How does a binder cover exposed aromatic rings while also satisfying the acidic and polar groups around them? That is the problem posed by this site on a DUF3908 family protein from an unclassified Paenibacillus, and the binder here is a nanobody. Every structure and every change in binding below comes from computer prediction, not from laboratory measurement.

Target: MHNYKEFKKNFSQPVFGQYWKMFSAIQNNINDDEVRAFYPKNFFNDSKEKEFYALTDKNIFLFKESDAVVTISYFKEVRVEKLQLTRPYNRSEELQLEIKLCSGDKFIFDSMKDSNDDWAYHYVEYIEEIYKLLK

Starting nanobody: QVQLVESGGGLVQAGGSLRLSCAASGFTLSGNFLYWYRQAPGKEREWVAAILGGPSNTRYADSVKGRFTISRDNAKNTVYLQMNSLKPEDTAVYYCNVGKYLRGWGFEDYWGQGTQVTVSA

Structure prediction before any mutation:
Amino acid sequence: MHNYKEFKKNFSQPVFGQYWKMFSAIQNNINDDEVRAFYPKNFFNDSKEKEFYALTDKNIFLFKESDAVVTISYFKEVRVEKLQLTRPYNRSEELQLEIKLCSGDKFIFDSMKDSNDDWAYHYVEYIEEIYKLLK
Amino acid sequence: QVQLVESGGGLVQAGGSLRLSCAASGFTLSGNFLYWYRQAPGKEREWVAAILGGPSNTRYADSVKGRFTISRDNAKNTVYLQMNSLKPEDTAVYYCNVGKYLRGWGFEDYWGQGTQVTVSA
């Protein structure tokens, strides 16, 4: 299971100082110990808006950065309607998870689209941990 | 076994250029963080440049912005630092550093032995 505490520790350093608003928003809404899974969508993709997902026992938080705004979406006491994992046989760096909630909300985690060629293999691991958590 | 070997240092006049190389072995550069640091005599080691997750995701210390360029060549498993418009203040031992990814967002640091850059007036 990937660890939000390690992510925060390693990416709070001055060289990563551009993310302090995102970390501040998370810290104001969730205790570090409550985070069961963390998914920094687009973190390594400079052309896309950053979307940090924090999953707790029953909730999903989405922290989205665009322009000069951080948007916080809080999905309380979520119930999963459908989990769909798609794994190509010959592409070990590719994994997609679709999460559909009973509320109608939908999230798609895609190792290639949400990262880059360098990090896609690691994002497969993160997606697998989210699937295990929600299954 | 992880190894990092810097080369390309030397003596250069102010205003000149040098290109440093860091050859990596025992791991691939992809999915890891790549840094250059430097240390002048009697001073603390300071960060200079970084590649943070993709070839275009680079960062620089204010003192070198516009003069230094970090890059990598995955086929050669090598990190570069192109240093232009060098100043006497750039005189230091330059170190290659890799934050090697461990699962769960953990990282393990590896350091090269350094290469001397001396910039004369």

Residues are numbered sequentially along each chain, not by an antibody scheme. Each mutant is made from, and compared with, the working design, meaning the best one so far.

## Mutant 1: S56Y and N57H

Binder residues S56 and N57, in CDR2, only graze the target's D46. With S56Y and N57H, predicted binding is essentially unchanged, and the starting design stays. H57 rests against target F44 and hydrogen-bonds to D46, while Y56 finds no lasting partner. Added contacts need not improve a design.

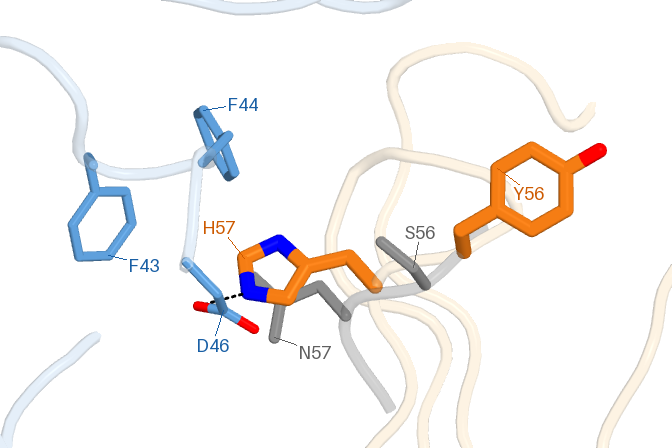
S56Y and N57H near target F43, F44 and D46, with old side chains gray, new ones orange and target residues blue. Each close-up shows one of several predicted models, with close polar atoms joined by dashes; some don't hold up in repeat predictions, and the text doesn't count them.

## Mutant 2: N32P and W105L

N32P changes a CDR1 residue with no stable target contact. W105L replaces a CDR3 tryptophan that lies among target E6, F7, F11, P40, F44, W119, Y123 and Y126, its backbone hydrogen-bonded to N10.

This mutant is a far poorer predicted binder and is discarded. It cannot be placed reliably on the target. Leucine may be a weak substitute for a ring in this aromatic pocket, but proline could also distort CDR1.

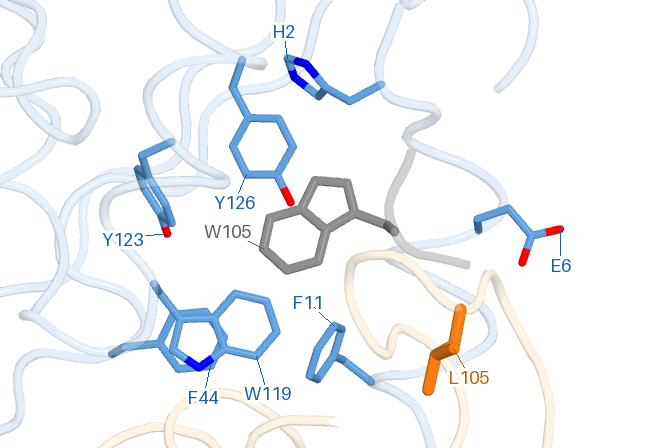
W105L laid onto the earlier design's pose, among target residues including F11, F44, W119 and Y126.

## Mutant 3: L52W and G104S

L52W enlarges a CDR2 side chain that touches target F16, and G104S alters a CDR3 glycine that skims target H2, N3 and E6. The result is a much poorer predicted binder, and neither mutation is kept. No dependable binding geometry emerges. Crowding is plausible at either position.

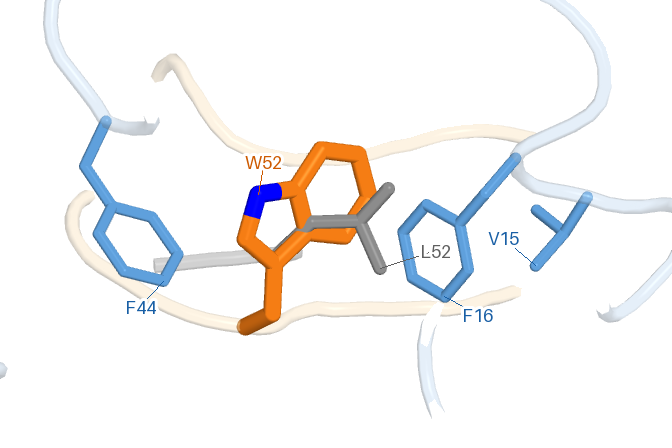
L52W beside target V15, F16 and F44.

## Mutant 4: L34Q and W105F

L34Q changes a CDR1 residue that has no consistent target partner, while W105F shrinks the ring in the aromatic pocket. Together they give a better predicted binder, which becomes the working design.

F105 contacts target N3, E6, F7, F11, F38, P40 and Y126 and keeps the backbone bond to N10. Elsewhere, binder S30 gains a hydrogen bond to target D118, and binder Y101 and R103 settle against target Y126 and E125, respectively. Since Q34 also lacks a partner, a better-fitting ring is the likelier cause, though the pair does not isolate it.

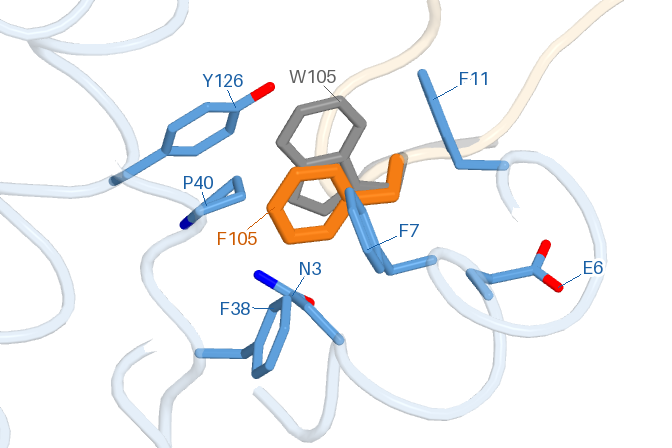
W105F among target residues including F7, F11, F38, P40 and Y126.

## Mutant 5: F33M and F105L

F33M removes a CDR1 ring that touches target F11, F16, F44 and W119, and F105L removes the ring from the pocket. This is a far poorer predicted binder, so both phenylalanines stay. The complex is too uncertain to interpret. Both mutants containing L105 fare badly, which casts suspicion on it, although each carries another mutation.

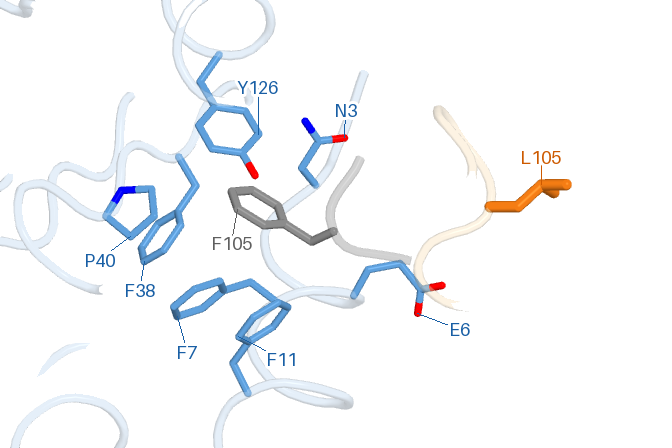
F105L superimposed on the earlier design's pose, near target F7, F11, F38 and Y126.

## Mutant 6: Y101R

In CDR3, Y101 lies against target W119, H122 and Y126 and hydrogen-bonds to Y126. Y101R yields a poorer predicted binder and is dropped.

R101 still touches target W119 and H122, and hydrogen-bonds to H122, but loses Y126. New backbone bonds form elsewhere, while CDR1 loses contacts with target F44, D118 and H122. The rigid tyrosine ring probably supports this aromatic patch better than a flexible, charged chain.

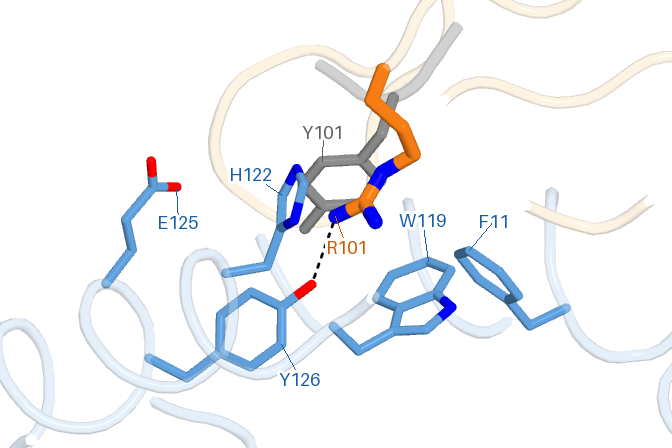
Y101R with target W119, H122, E125 and Y126.

## Mutant 7: S30T and G106S

S30T adds a methyl group to the CDR1 serine bonded to target D118. G106S changes a CDR3 glycine that only brushes target E6 and N10. The mutant is a better predicted binder, and both mutations carry forward.

T30 now packs against target D118 in place of the hydrogen bond, and S106 hydrogen-bonds to target E6. The binder's G53 backbone gains a bond to target W119, while its R103 leaves target E125. A small hydroxyl donor plausibly suits the E6 carboxylate, but either mutation could supply the gain.

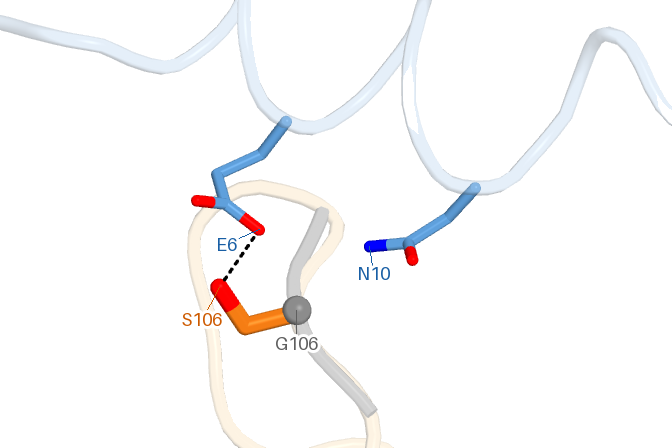
G106S next to target E6 and N10.

## Mutant 8: F105K

F105K puts lysine where the binder's ring meets target F7, F11, F38, P40 and Y126. It makes a much poorer predicted binder and is rejected. No convincing docked arrangement remains. Even with target E6 nearby, the pocket probably cannot repay the cost of losing a ring and burying a charge.

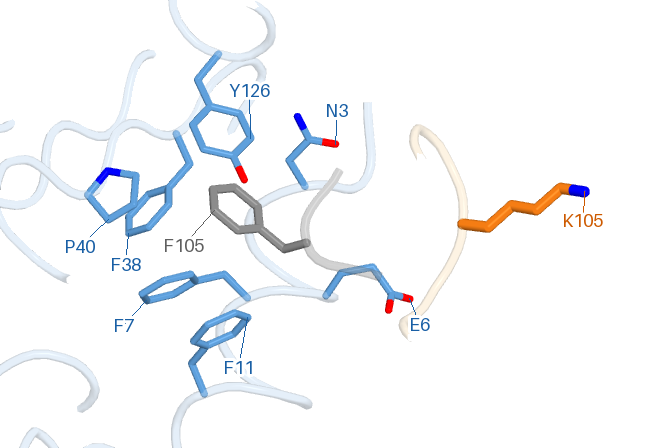
F105K placed on the earlier design's pose, near target E6, F7, F11 and Y126.

## Mutant 9: F105T

F105T exchanges the same pocket-filling ring for a small, uncharged polar group. This too is a far poorer predicted binder, and F105 remains.

T105 makes only glancing contact with target E6. Some contacts appear elsewhere, but binder F33 and F107 both lose target F11, and binder S106 loses its bond to E6. The ring seems to hold its neighbors in position as well.

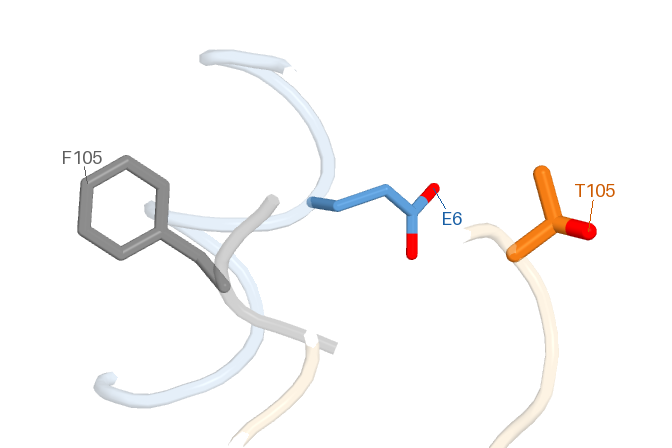
F105T near target E6, with the old binder laid onto the new pose.

## Mutant 10: F33L

F33L trims the CDR1 side chain that spans target F11, F16, F44 and W119. The outcome is a better predicted binder, and L33 joins the working design.

Leucine retains only target F16 and W119, and the binder's G53 loses its backbone bond to W119. These losses do not explain the gain. Perhaps a smaller hydrophobic group fits with less strain.

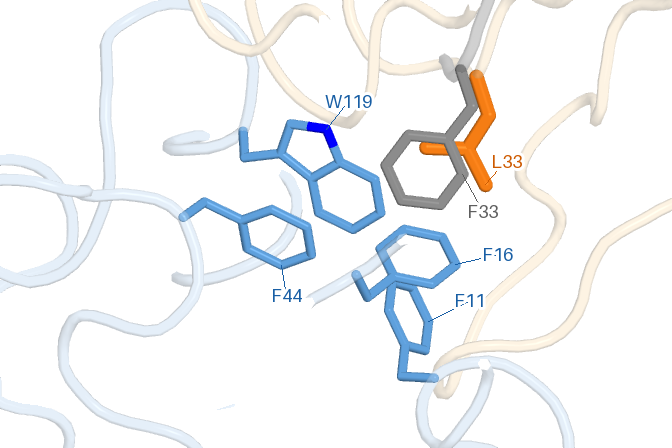
F33L among target F11, F16, F44 and W119.

## Mutant 11: G31K and S106A

G31K replaces a CDR1 glycine whose backbone hydrogen-bonds to target D118 and H122, while S106A removes the hydroxyl bonded to target E6. The pair produces a poorer predicted binder and is set aside.

K31 keeps only the bond to target H122, and A106 merely touches target E6. Binder T30, L33 and L52 lose their respective contacts with target D118, F16 and V15. Lost hydrogen bonds at either mutated position could be responsible.

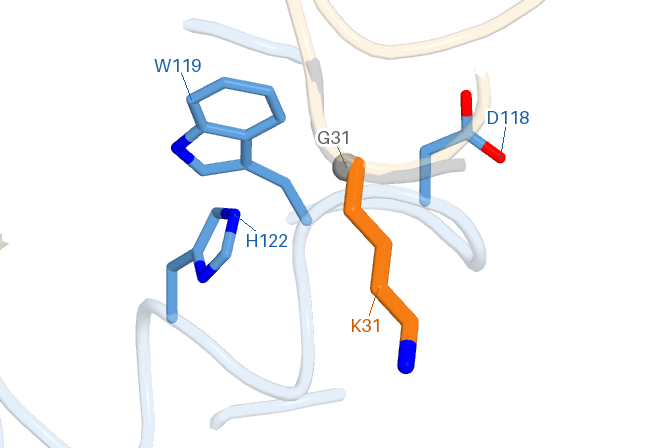
G31K beside target D118, W119 and H122.

## Mutant 12: Y101F and S106D

Y101F removes a hydroxyl from the binder tyrosine, which now hydrogen-bonds to target E125 and Y126. S106D replaces the serine bonded to target E6. The mutant is a poorer predicted binder, so the working design stands.

F101 contacts only target H122, and D106 brings a negative charge close to target E6. Both lost bonding and repulsion may contribute, despite a new backbone bond from binder G104 to target Y126.

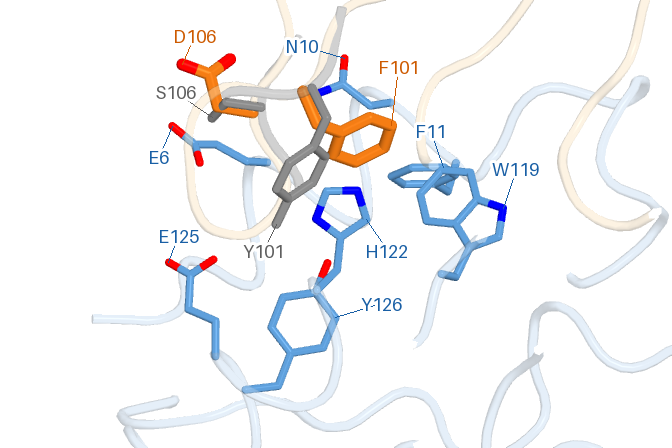
Y101F and S106D with target residues including E6, H122, E125 and Y126.

## Mutant 13: G31D and L52I

G31D changes the glycine bonded to target D118 and H122, and L52I reshapes the CDR2 leucine now touching target V15 and F16. A far poorer predicted binder results, and neither is retained.

D31 touches and hydrogen-bonds to target H122, but both it and binder T30 lose D118. I52 keeps only target F16. Repulsion from target D118 is a reasonable guess, though reduced packing at V15 may share the blame.

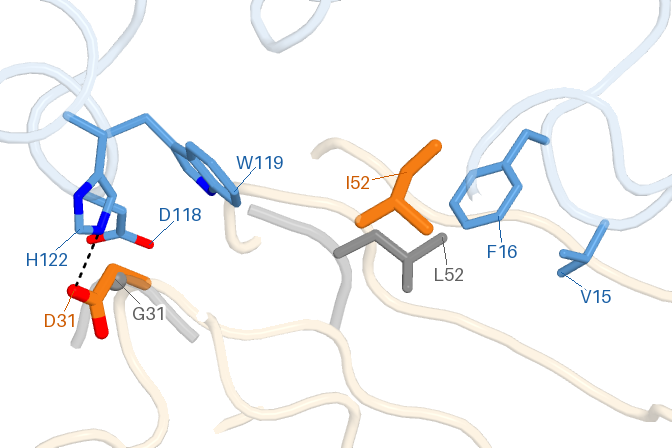
G31D and L52I with target V15, F16, D118 and H122.

## Mutant 14: F105I

F105I substitutes a branched aliphatic group for the ring nestled against target F7, F11, P40 and Y126. It is a much poorer predicted binder and is not adopted. Its position on the target is unresolved. As a single mutation, it suggests that the pocket needs a ring's size and flatness as well as hydrophobicity.

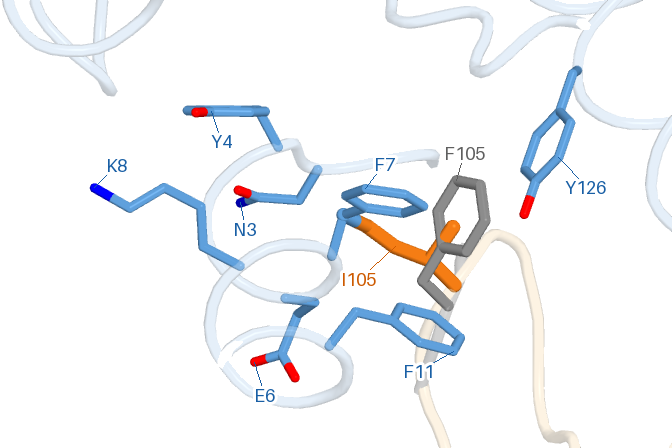
F105I overlaid on the earlier design's pose, near target Y4, F7, F11 and Y126.

## Mutant 15: G31Y

G31Y alone alters the CDR1 glycine that bonds to target D118 and H122. This mutant is a poorer predicted binder, and glycine stays. Y31 leans on target D118 but keeps only the backbone bond to H122. Lysine, aspartate and tyrosine all lose the D118 bond, suggesting that it depends on glycine's small size or backbone freedom.

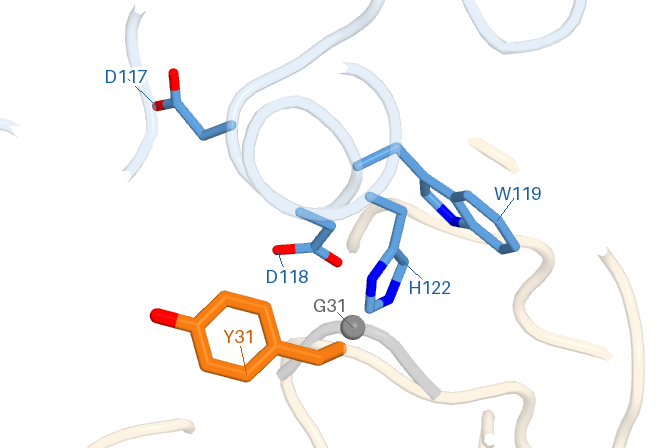
G31Y near target D117, D118, W119 and H122.

## What this target wants

The best design overall is mutant 10, a far better predicted binder than the start, with a confidently modelled interface. It carries S30T, F33L, L34Q, W105F and G106S.

Final nanobody: QVQLVESGGGLVQAGGSLRLSCAASGFTLTGNLQYWYRQAPGKEREWVAAILGGPSNTRYADSVKGRFTISRDNAKNTVYLQMNSLKPEDTAVYYCNVGKYLRGFSFEDYWGQGTQVTVSA

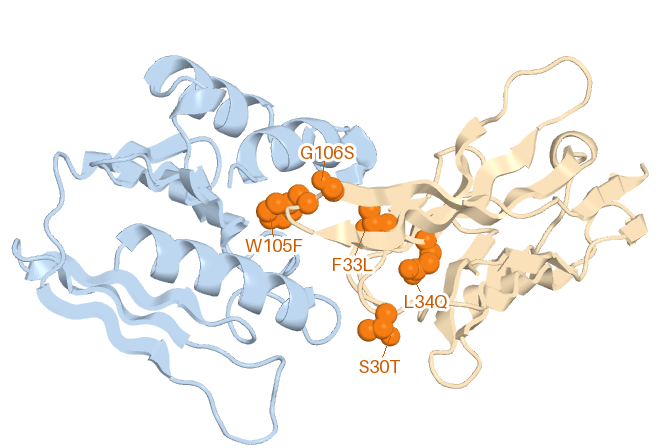
The final complex, with the target pale blue, the binder pale orange and side chains that differ from the start as orange spheres.

Above all, the predictions favor an aromatic ring at binder position 105, phenylalanine in the best design, among target F7, F11, P40 and Y126. Around it they favor tyrosine at 101, bonding to target E125 and Y126, and probably a small hydrogen-bond donor at 106 for target E6. In CDR1, they prefer leucine at 33 against target F16 and W119, and glycine at 31 for backbone bonds to target D118 and H122.

Binder W47, L52 and F107 extend the hydrophobic contact, and binder R59 and R72 form salt bridges with target D46 and D118, respectively, though none is tested alone. The predictions argue against non-aromatic residues at binder position 105, arginine at 101, bulk at 31 and, more tentatively, acidic groups facing target E6 or D118.